A minibinder against an Acetobacter AAA-type ATPase core domain

An aspartate marks this site, a negative charge at the end of a largely hydrophobic strand, with a glutamate right after it. It belongs to the target, an ATPase AAA-type core domain-containing protein from Acetobacter, of which this sequence may be just one domain.

The target sequence: MALFRNRLSGGGVYLFDEPEAALSPVLQIECLQSVREAEKRGDAQFVIATHSPFVMAYPGATLLHLTPFGLMKRPFQQTEHFQVLSECYKAPEDFMNTIFDE

The starting design, a 78-residue minibinder: SEEEEEEDEEMYIPLPKIKKPKSKKAFGKFVKNLEKNLQKIARKVLKEKGGKLSNRQIAREILKELKKVIKKAKKAAQ

Predicted structure:
């Protein structure tokens, strides 16, 4: 965390590369709470490369999908992460049976 | 090279909405243009290294290039 606080012009742009790696869902949420508190203080900007649905769902964020053609805006609700996980959580056993053709 | 068939995980960069900057100085202007800068950097990295690197590696290169842009913006603002 502190390693990225070397900053531009007295405010900071903080760059994180998959900060969710090796973190449980609860720990990921706690990290996001800290990011949100820092963001609300007003002079910090976070740029986070991620594949965690918790990080992707950050409220009010413009979500940029990395494609072969560039960074493309995509609403979280239209991502495969959202669609697949939401189908699983509706009925996990039925979802998995369908995946296994059972 | 023969392991490239491994599924490439999709990578995303959520950009939190920027409230109006407290300062109109270079930091505020840089942050206002952050999305444009990210998109320019991503196109450059993908043009040079797309198809050669995984999505995770491309995202890492994008952040590396962004760090360089931030350093230059700091020097120009000071």
């Amino acid at each position: 965390m502190a390693l990225f606080r070397n900053r531009l012009s007295g405010g900071g742009v903080y760059l994180f590369d998959e900060p969710e790696a090796a973190l449980s869902p609860v720990l990921q949420i706690e990290c996001l709470q800290s990011v949100r508190e820092a963001e609300k203080r007003g002079d910090a900007q976070f740029v986070i490369a991620t594949h965690s649905p918790f990080v992707m769902a950050y409220p009010g964020a413009t979500l940029l999908h990395l494609t072969p053609f560039g960074l493309m805006k995509r609403p979280f609700q239209q991502t495969e992460h959202f669609q697949v996980l939401s189908e699983c959580y509706k009925a996990p056993e039925d979802f998995m049976n369908t995946i296994f053709d059972e | 090279s023969e392991e490239e068939e491994e599924e490439d995980e999709e990578m995303y960069i959520p950009l939190p909405k920027i409230k109006k900057p407290k300062s109109k100085k270079a930091f505020g202007k840089f942050v206002k243009n952050l999305e444009k800068n990210l998109q320019k950097i991503a196109r450059k990295v993908l043009k040079e290294k797309g198809g050669k690197l995984s999505n995770r590696q491309i995202a890492r290169e994008i952040l590396k290039e962004l760090k360089k842009v931030i350093k230059k913006a700091k020097k120009a603002a000071q």

The binder lays a strand alongside the target's strands, and its two helices cover the neighboring hydrophobic surface. The structures here are all models, so every effect on binding is a prediction rather than a measurement. Each mutant is built on the best design so far and compared with it.

We begin with R43V and R60V. R43, in the binder's first helix, only grazes target F69, while R60, in the second, forms a salt bridge with that aspartate, target D17. The mutant ranks worse. V43 still grazes F69, but V60 hardly reaches D17 and the binder moves. Losing the charge pair is the likelier cause, since a short, neutral valine cannot replace it.

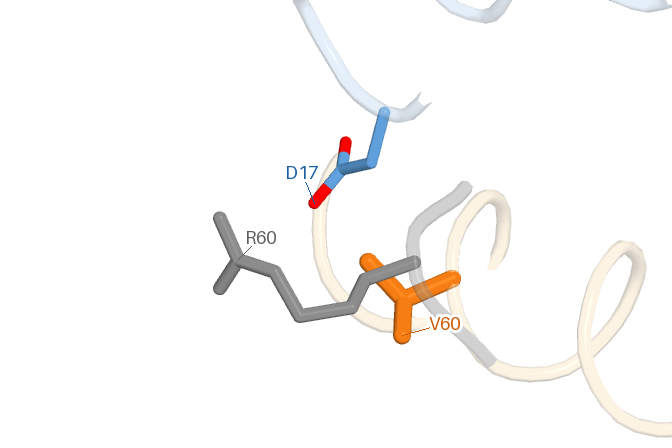
R60V beside target D17, with the old side chain in gray, the new one in orange and target residues in blue. The close-ups each come from a single predicted structure, whose polar contacts are dashed; the text goes by what most predictions agree on, which may be fewer bonds.

R60Q and L63F both alter second-helix residues that meet target D17, one through the salt bridge and one by packing. This pair also ranks worse. Q60 makes little contact with D17, while binder F63 spreads over target L15 to D17 and V47 to A49. The ring's added contact may not make up for the lost charge, or its bulk may itself be unwelcome.

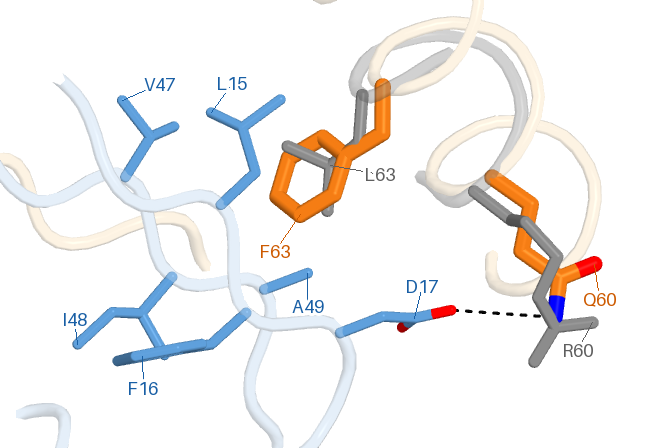
L63F and R60Q near target L15, F16, D17, V47, I48 and A49.

Next come Y12E and N55W. Y12, on the binder's strand, makes a backbone hydrogen bond with target T50 and lies against M56, L63, H65, T79 and H81; N55, in the second helix, brushes target L66. The result ranks far worse. W55 reaches target L66, T67 and P68, but E12 holds no lasting contact and the binder is displaced. A carboxylate is probably a poor substitute for a ring in this partly hydrophobic pocket.

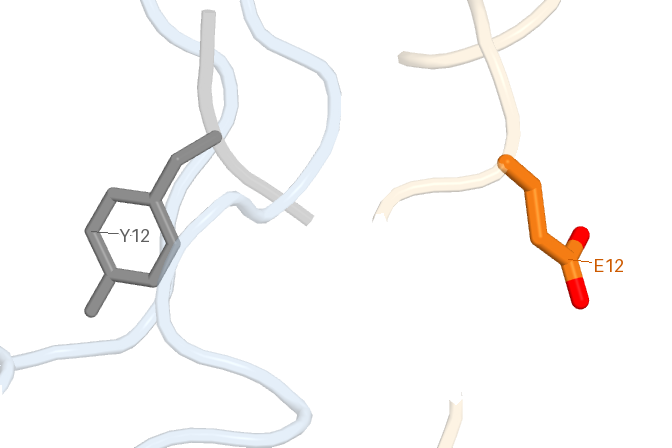
Y12E, with the old binder overlaid on the new pose and no target residue near enough to draw.

A42V changes a first-helix alanine resting on target L71, and K74E a second-helix lysine with no regular target contact. Together they rank far worse. V42 touches target G70 as well as L71, E74 stays clear, and binder M11 loses target E18, A49 and T50. Valine may crowd a tight spot, or the charge reversal may unsettle the binder; the contacts do not say which.

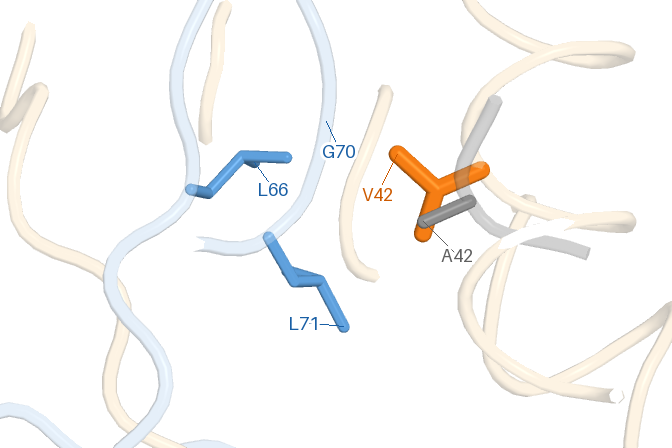
A42V beside target L66, G70 and L71.

M11T is paired with R60N, at the salt bridge to target D17. M11, on the binder's strand, lies against target E18, A49, T50 and H51 and makes a backbone hydrogen bond with L66. Again the mutant ranks far worse. N60 hydrogen-bonds to D17, but T11 loses its hold, the binder repositions, and its Y12 no longer pairs with target T50. This end of the strand may depend on methionine's reach, though the salt bridge is gone too.

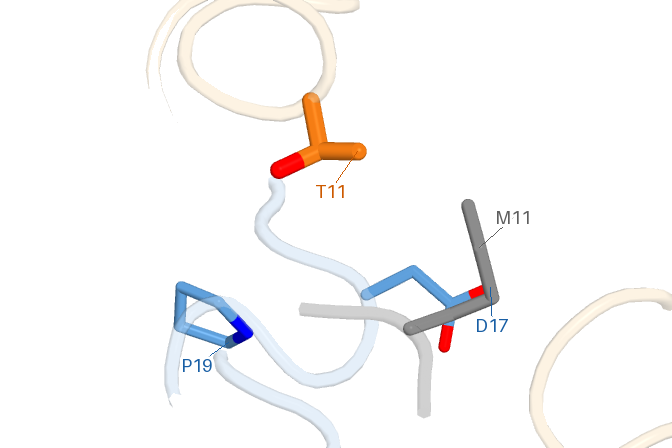
M11T near target D17 and P19, with the old binder overlaid on the new pose.

I18L alters a binder loop residue touching target Q45, and F27Y a first-helix ring against target G12, V13 and D43. This mutant ranks better, and both mutations are carried forward. L18 still meets Q45, while Y27 hydrogen-bonds to the backbone of target V13. The added hydroxyl plausibly helps by satisfying a main-chain group, although neither change is tested alone.

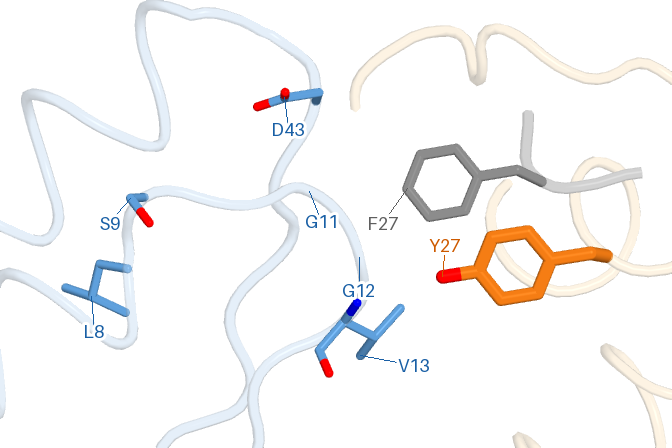
F27Y among target L8, S9, G11, G12, V13 and D43.

Now take P16I and L34M. P16, on the binder's strand, touches target Y58, and L34, in the first helix, covers target Q45 and V47. The pair ranks better and becomes the best design so far. I16 contacts target E39, F46 and Y58 and makes a backbone hydrogen bond with F46; binder P14 gains one with target I48, and M34 also reaches target V13. Proline has no amide hydrogen to donate, so replacing it probably lets the strand pairing extend.

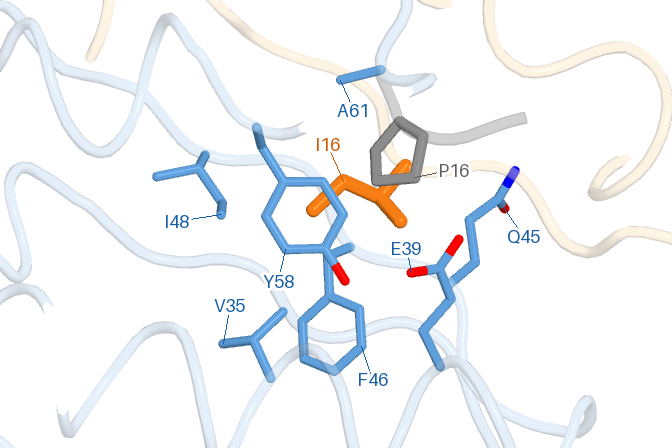
P16I near target V35, E39, Q45, F46, I48, Y58 and A61.

In the second helix, I58L and K67E change residues resting on target L66 and L15, respectively. The ranking is about the same, so neither is kept. L58 loosens from target L66 as binder I62 comes into contact with it, and E67 still lies on target L15. That contact probably uses the side chain's aliphatic stem, whatever the charge at its tip.

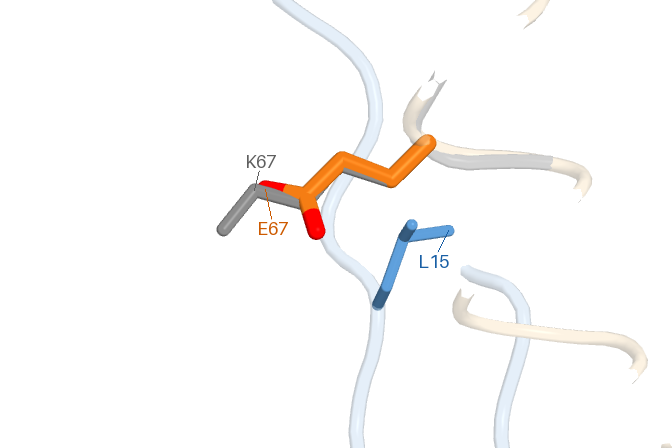
K67E beside target L15.

E35L and L38H both fall in the first helix, where E35 forms a salt bridge with target K73 and L38 sits on target V47 and L64. This mutant ranks far worse. L35 touches target L64, and H38 meets target V47 and L71. A charge pair disappears just as a polar ring enters a hydrophobic patch, and either could be costly.

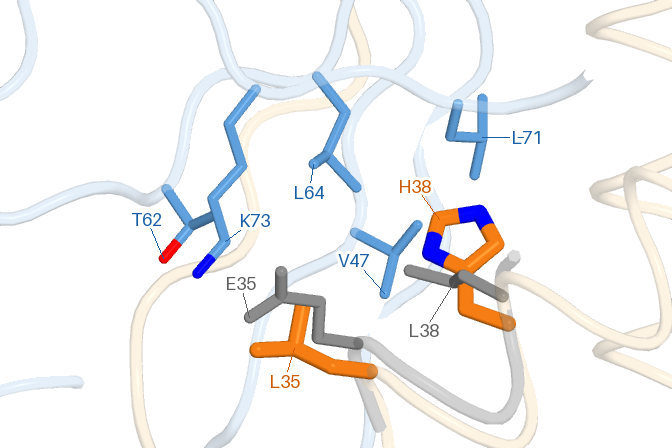
L38H and E35L near target V47, T62, L64, L71 and K73.

In the binder's loop, K17E changes a residue skimming target Q45 and T62, and L18W one now lying against target D43 and A44. The ranking hardly moves, and L18 and K17 stay. E17 remains peripheral, while W18 adds target G12 and Q45. The loop seems to have room for a large ring without profiting from it.

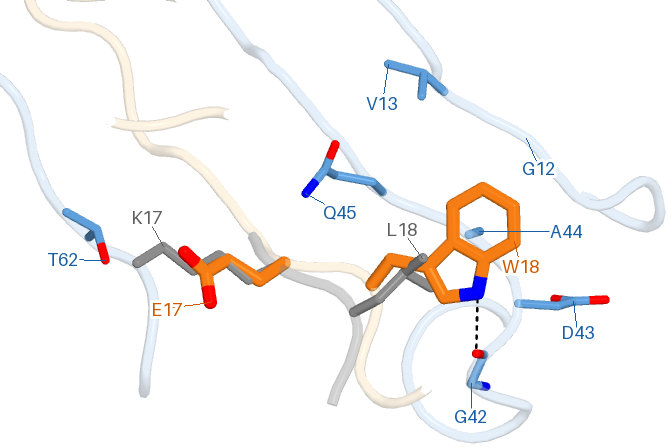
L18W and K17E near target G12, V13, G42, D43, A44, Q45 and T62.

M11L revisits the methionine against target E18, A49, T50, H51 and L66, and E35V the glutamate paired with target K73. The combination ranks worse. L11 keeps the backbone bond to target L66 but packs only against T50 and H51, and V35 touches target T62 with no salt bridge. The shorter leucine may underfill its site, and the missing charge may add to the cost.

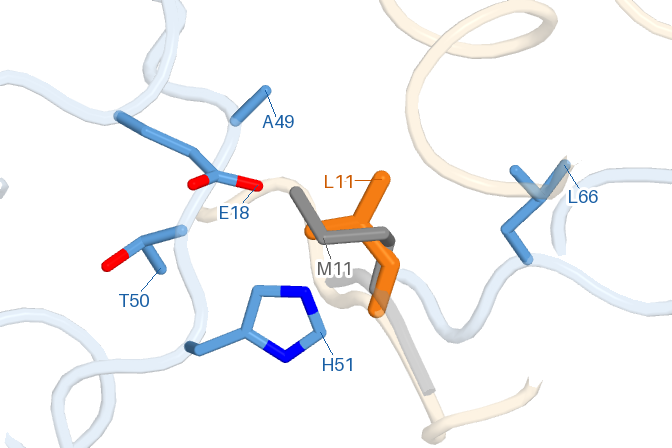
M11L among target E18, A49, T50, H51 and L66.

With I16A and L18D, we change the isoleucine against target E39, F46 and Y58 and the leucine against target D43 and A44. The outcome ranks far worse. A16 retains the backbone bond to F46 but none of the packing, and D18 lies against target D43, A44 and Q45. Lost side-chain contact and an acid placed beside another acid are both plausible causes.

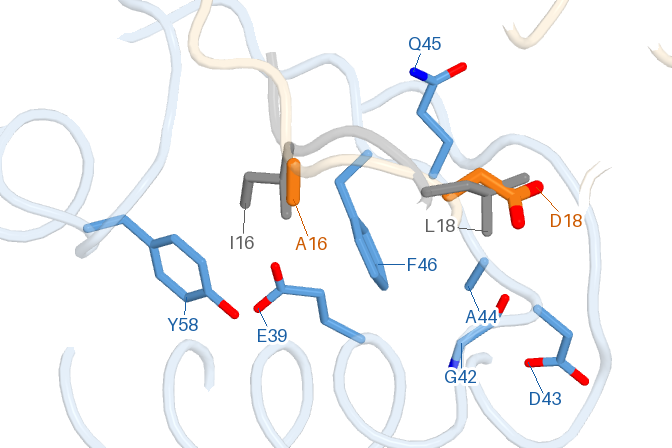
I16A and L18D near target E39, G42, D43, A44, Q45, F46 and Y58.

E10I replaces a binder loop glutamate close to the like-charged target E80, and I16T replaces that same strand isoleucine. This mutant ranks about level with the best design so far and is set aside. I10 touches target H81. T16 keeps the pairing with target F46, packs against F46 and Y58, and adds hydrogen bonds with Q45 and F46. Threonine apparently fills enough of the site, and removing the repulsion brings no evident gain.

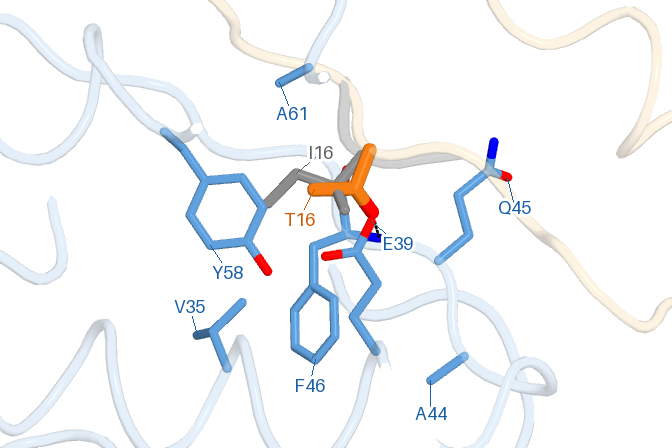
I16T near target V35, E39, A44, Q45, F46, Y58 and A61.

V31T changes a first-helix residue with a backbone hydrogen bond to target Q45, and L63N the second-helix leucine against target D17 and A49. They rank worse. T31 only brushes target V13 and Q45, and N63 makes glancing contacts around D17 and A49. Both put polar groups over a largely hydrophobic surface, where they probably gain too little to pay for shedding water.

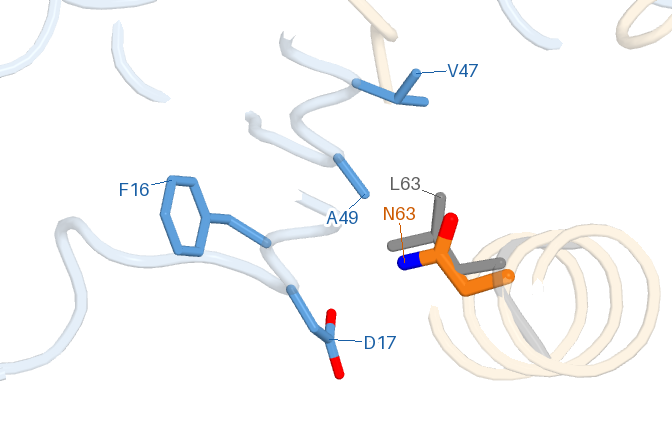
L63N near target F16, D17, V47 and A49.

R56E and I70M are also in the second helix, where R56 forms a salt bridge with target E18 and I70 covers target V13 and L15. There is no real change in rank, and neither is retained. M70 covers the same residues, and E56 stays against E18 despite their like charges. This salt bridge therefore appears dispensable, unless the methionine hides a loss.

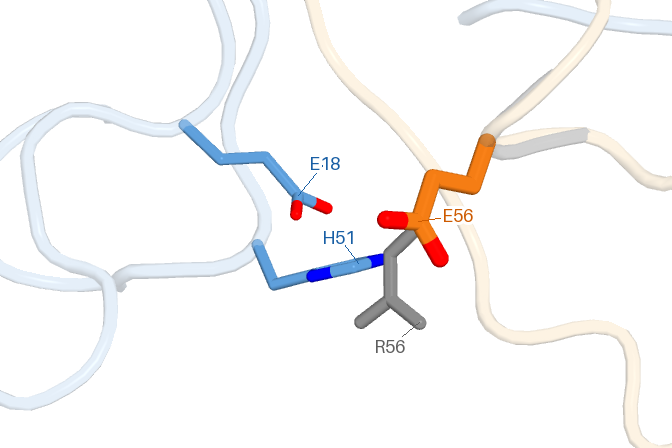
R56E beside target E18 and H51.

L15H and I16L are neighbors on the binder's strand. Its L15 touches target Q45 and pairs with the backbone of T62, while I16 pairs with target F46 and meets E39 and Y58. The mutant ranks far worse. H15 has no persistent contact, and L16 merely grazes target V13 and L15. This stretch seems to leave its groove. Since threonine and isoleucine both sit well at 16, poorer strand preference could contribute, but so could the polar histidine.

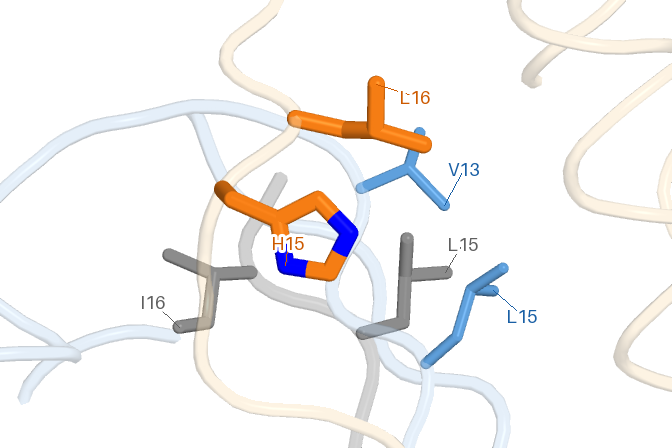
I16L and L15H near target V13 and L15, with the old binder overlaid on the new pose.

I16K and L18A again change the residues against target E39, F46 and Y58 and against D43 and A44. These rank about the same as the best design so far, which stands. K16 keeps the backbone bond to F46, lies along target Y58, G60 and A61, and forms a salt bridge with E39; A18 still touches the target's loop. Lysine's long stem probably supplies enough packing. It is unbranched, so branching is not essential at 16, and 18 seems to need little bulk.

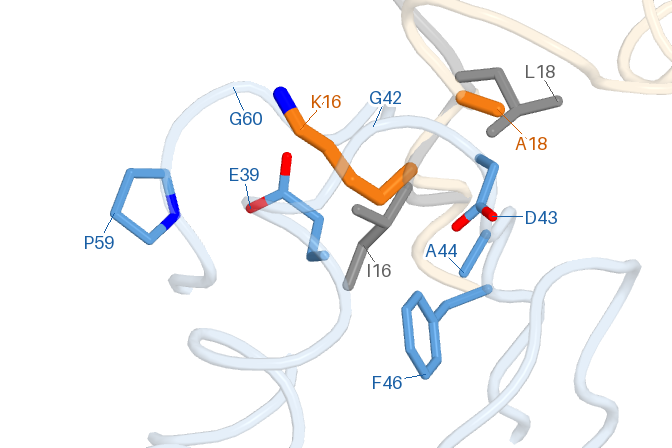
I16K and L18A near target E39, G42, D43, A44, F46, P59 and G60.

P14L changes a strand proline that pairs with target I48 and touches T50, V55 and L63, and V31L the valine hydrogen-bonded to target Q45. This mutant ranks better, and both mutations are kept. L31 preserves the bond to Q45. L14 keeps the pairing and gives up T50, but now reaches target Y58 and A61 alongside I48, V55 and L63. Fuller occupation of this hydrophobic pocket is the likely benefit, though L31 may share in it.

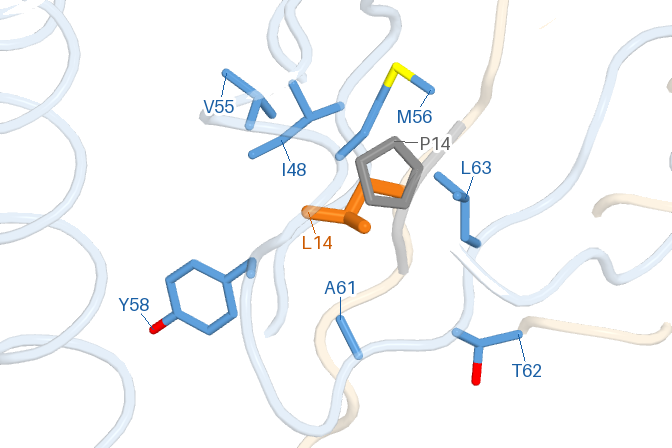
P14L among target I48, V55, M56, Y58, A61, T62 and L63.

That mutant is the best overall. It carries P14L, P16I, I18L, F27Y, V31L and L34M, ranks far better than the start, and has a confidently predicted interface.

The final sequence: SEEEEEEDEEMYILLIKLKKPKSKKAYGKFLKNMEKNLQKIARKVLKEKGGKLSNRQIAREILKELKKVIKKAKKAAQ

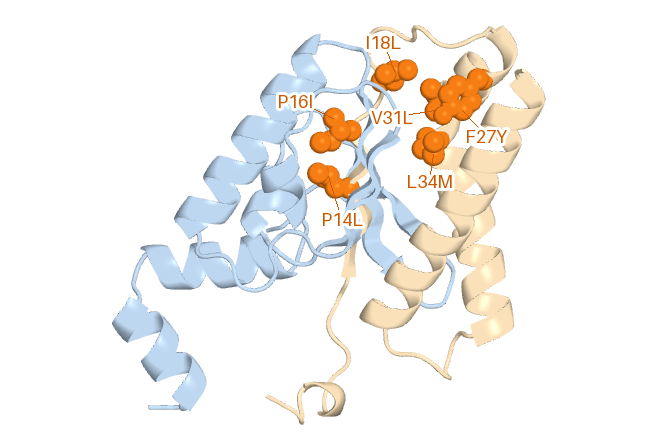
The final complex, with the target in pale blue, the binder in pale orange and side chains that differ from the start as orange spheres.

What the predictions favor, with the caution that mutations always come in pairs, is a binder strand from 11 to 16 paired on both sides, with target F46, I48 and T50 along one edge and T62, L64 and L66 along the other. They favor methionine at binder position 11, tyrosine at 12, and leucine at 14 and 15. Position 16 suits a residue that both donates a backbone hydrogen bond and packs against target Y58: isoleucine serves, and threonine and lysine are tolerated.

On the binder's helices, the favored designs keep R60 opposite target D17, E35 opposite target K73, leucines at 31, 38 and 63, and a small alanine at 42. Tyrosine at 27 and methionine at 34 arrive with improvements, while positions 10, 17, 56 and 67 look forgiving. The models argue against polar residues over the hydrophobic strands, an acid at binder 18 beside target D43, and any change that pulls the binder's strand from its groove.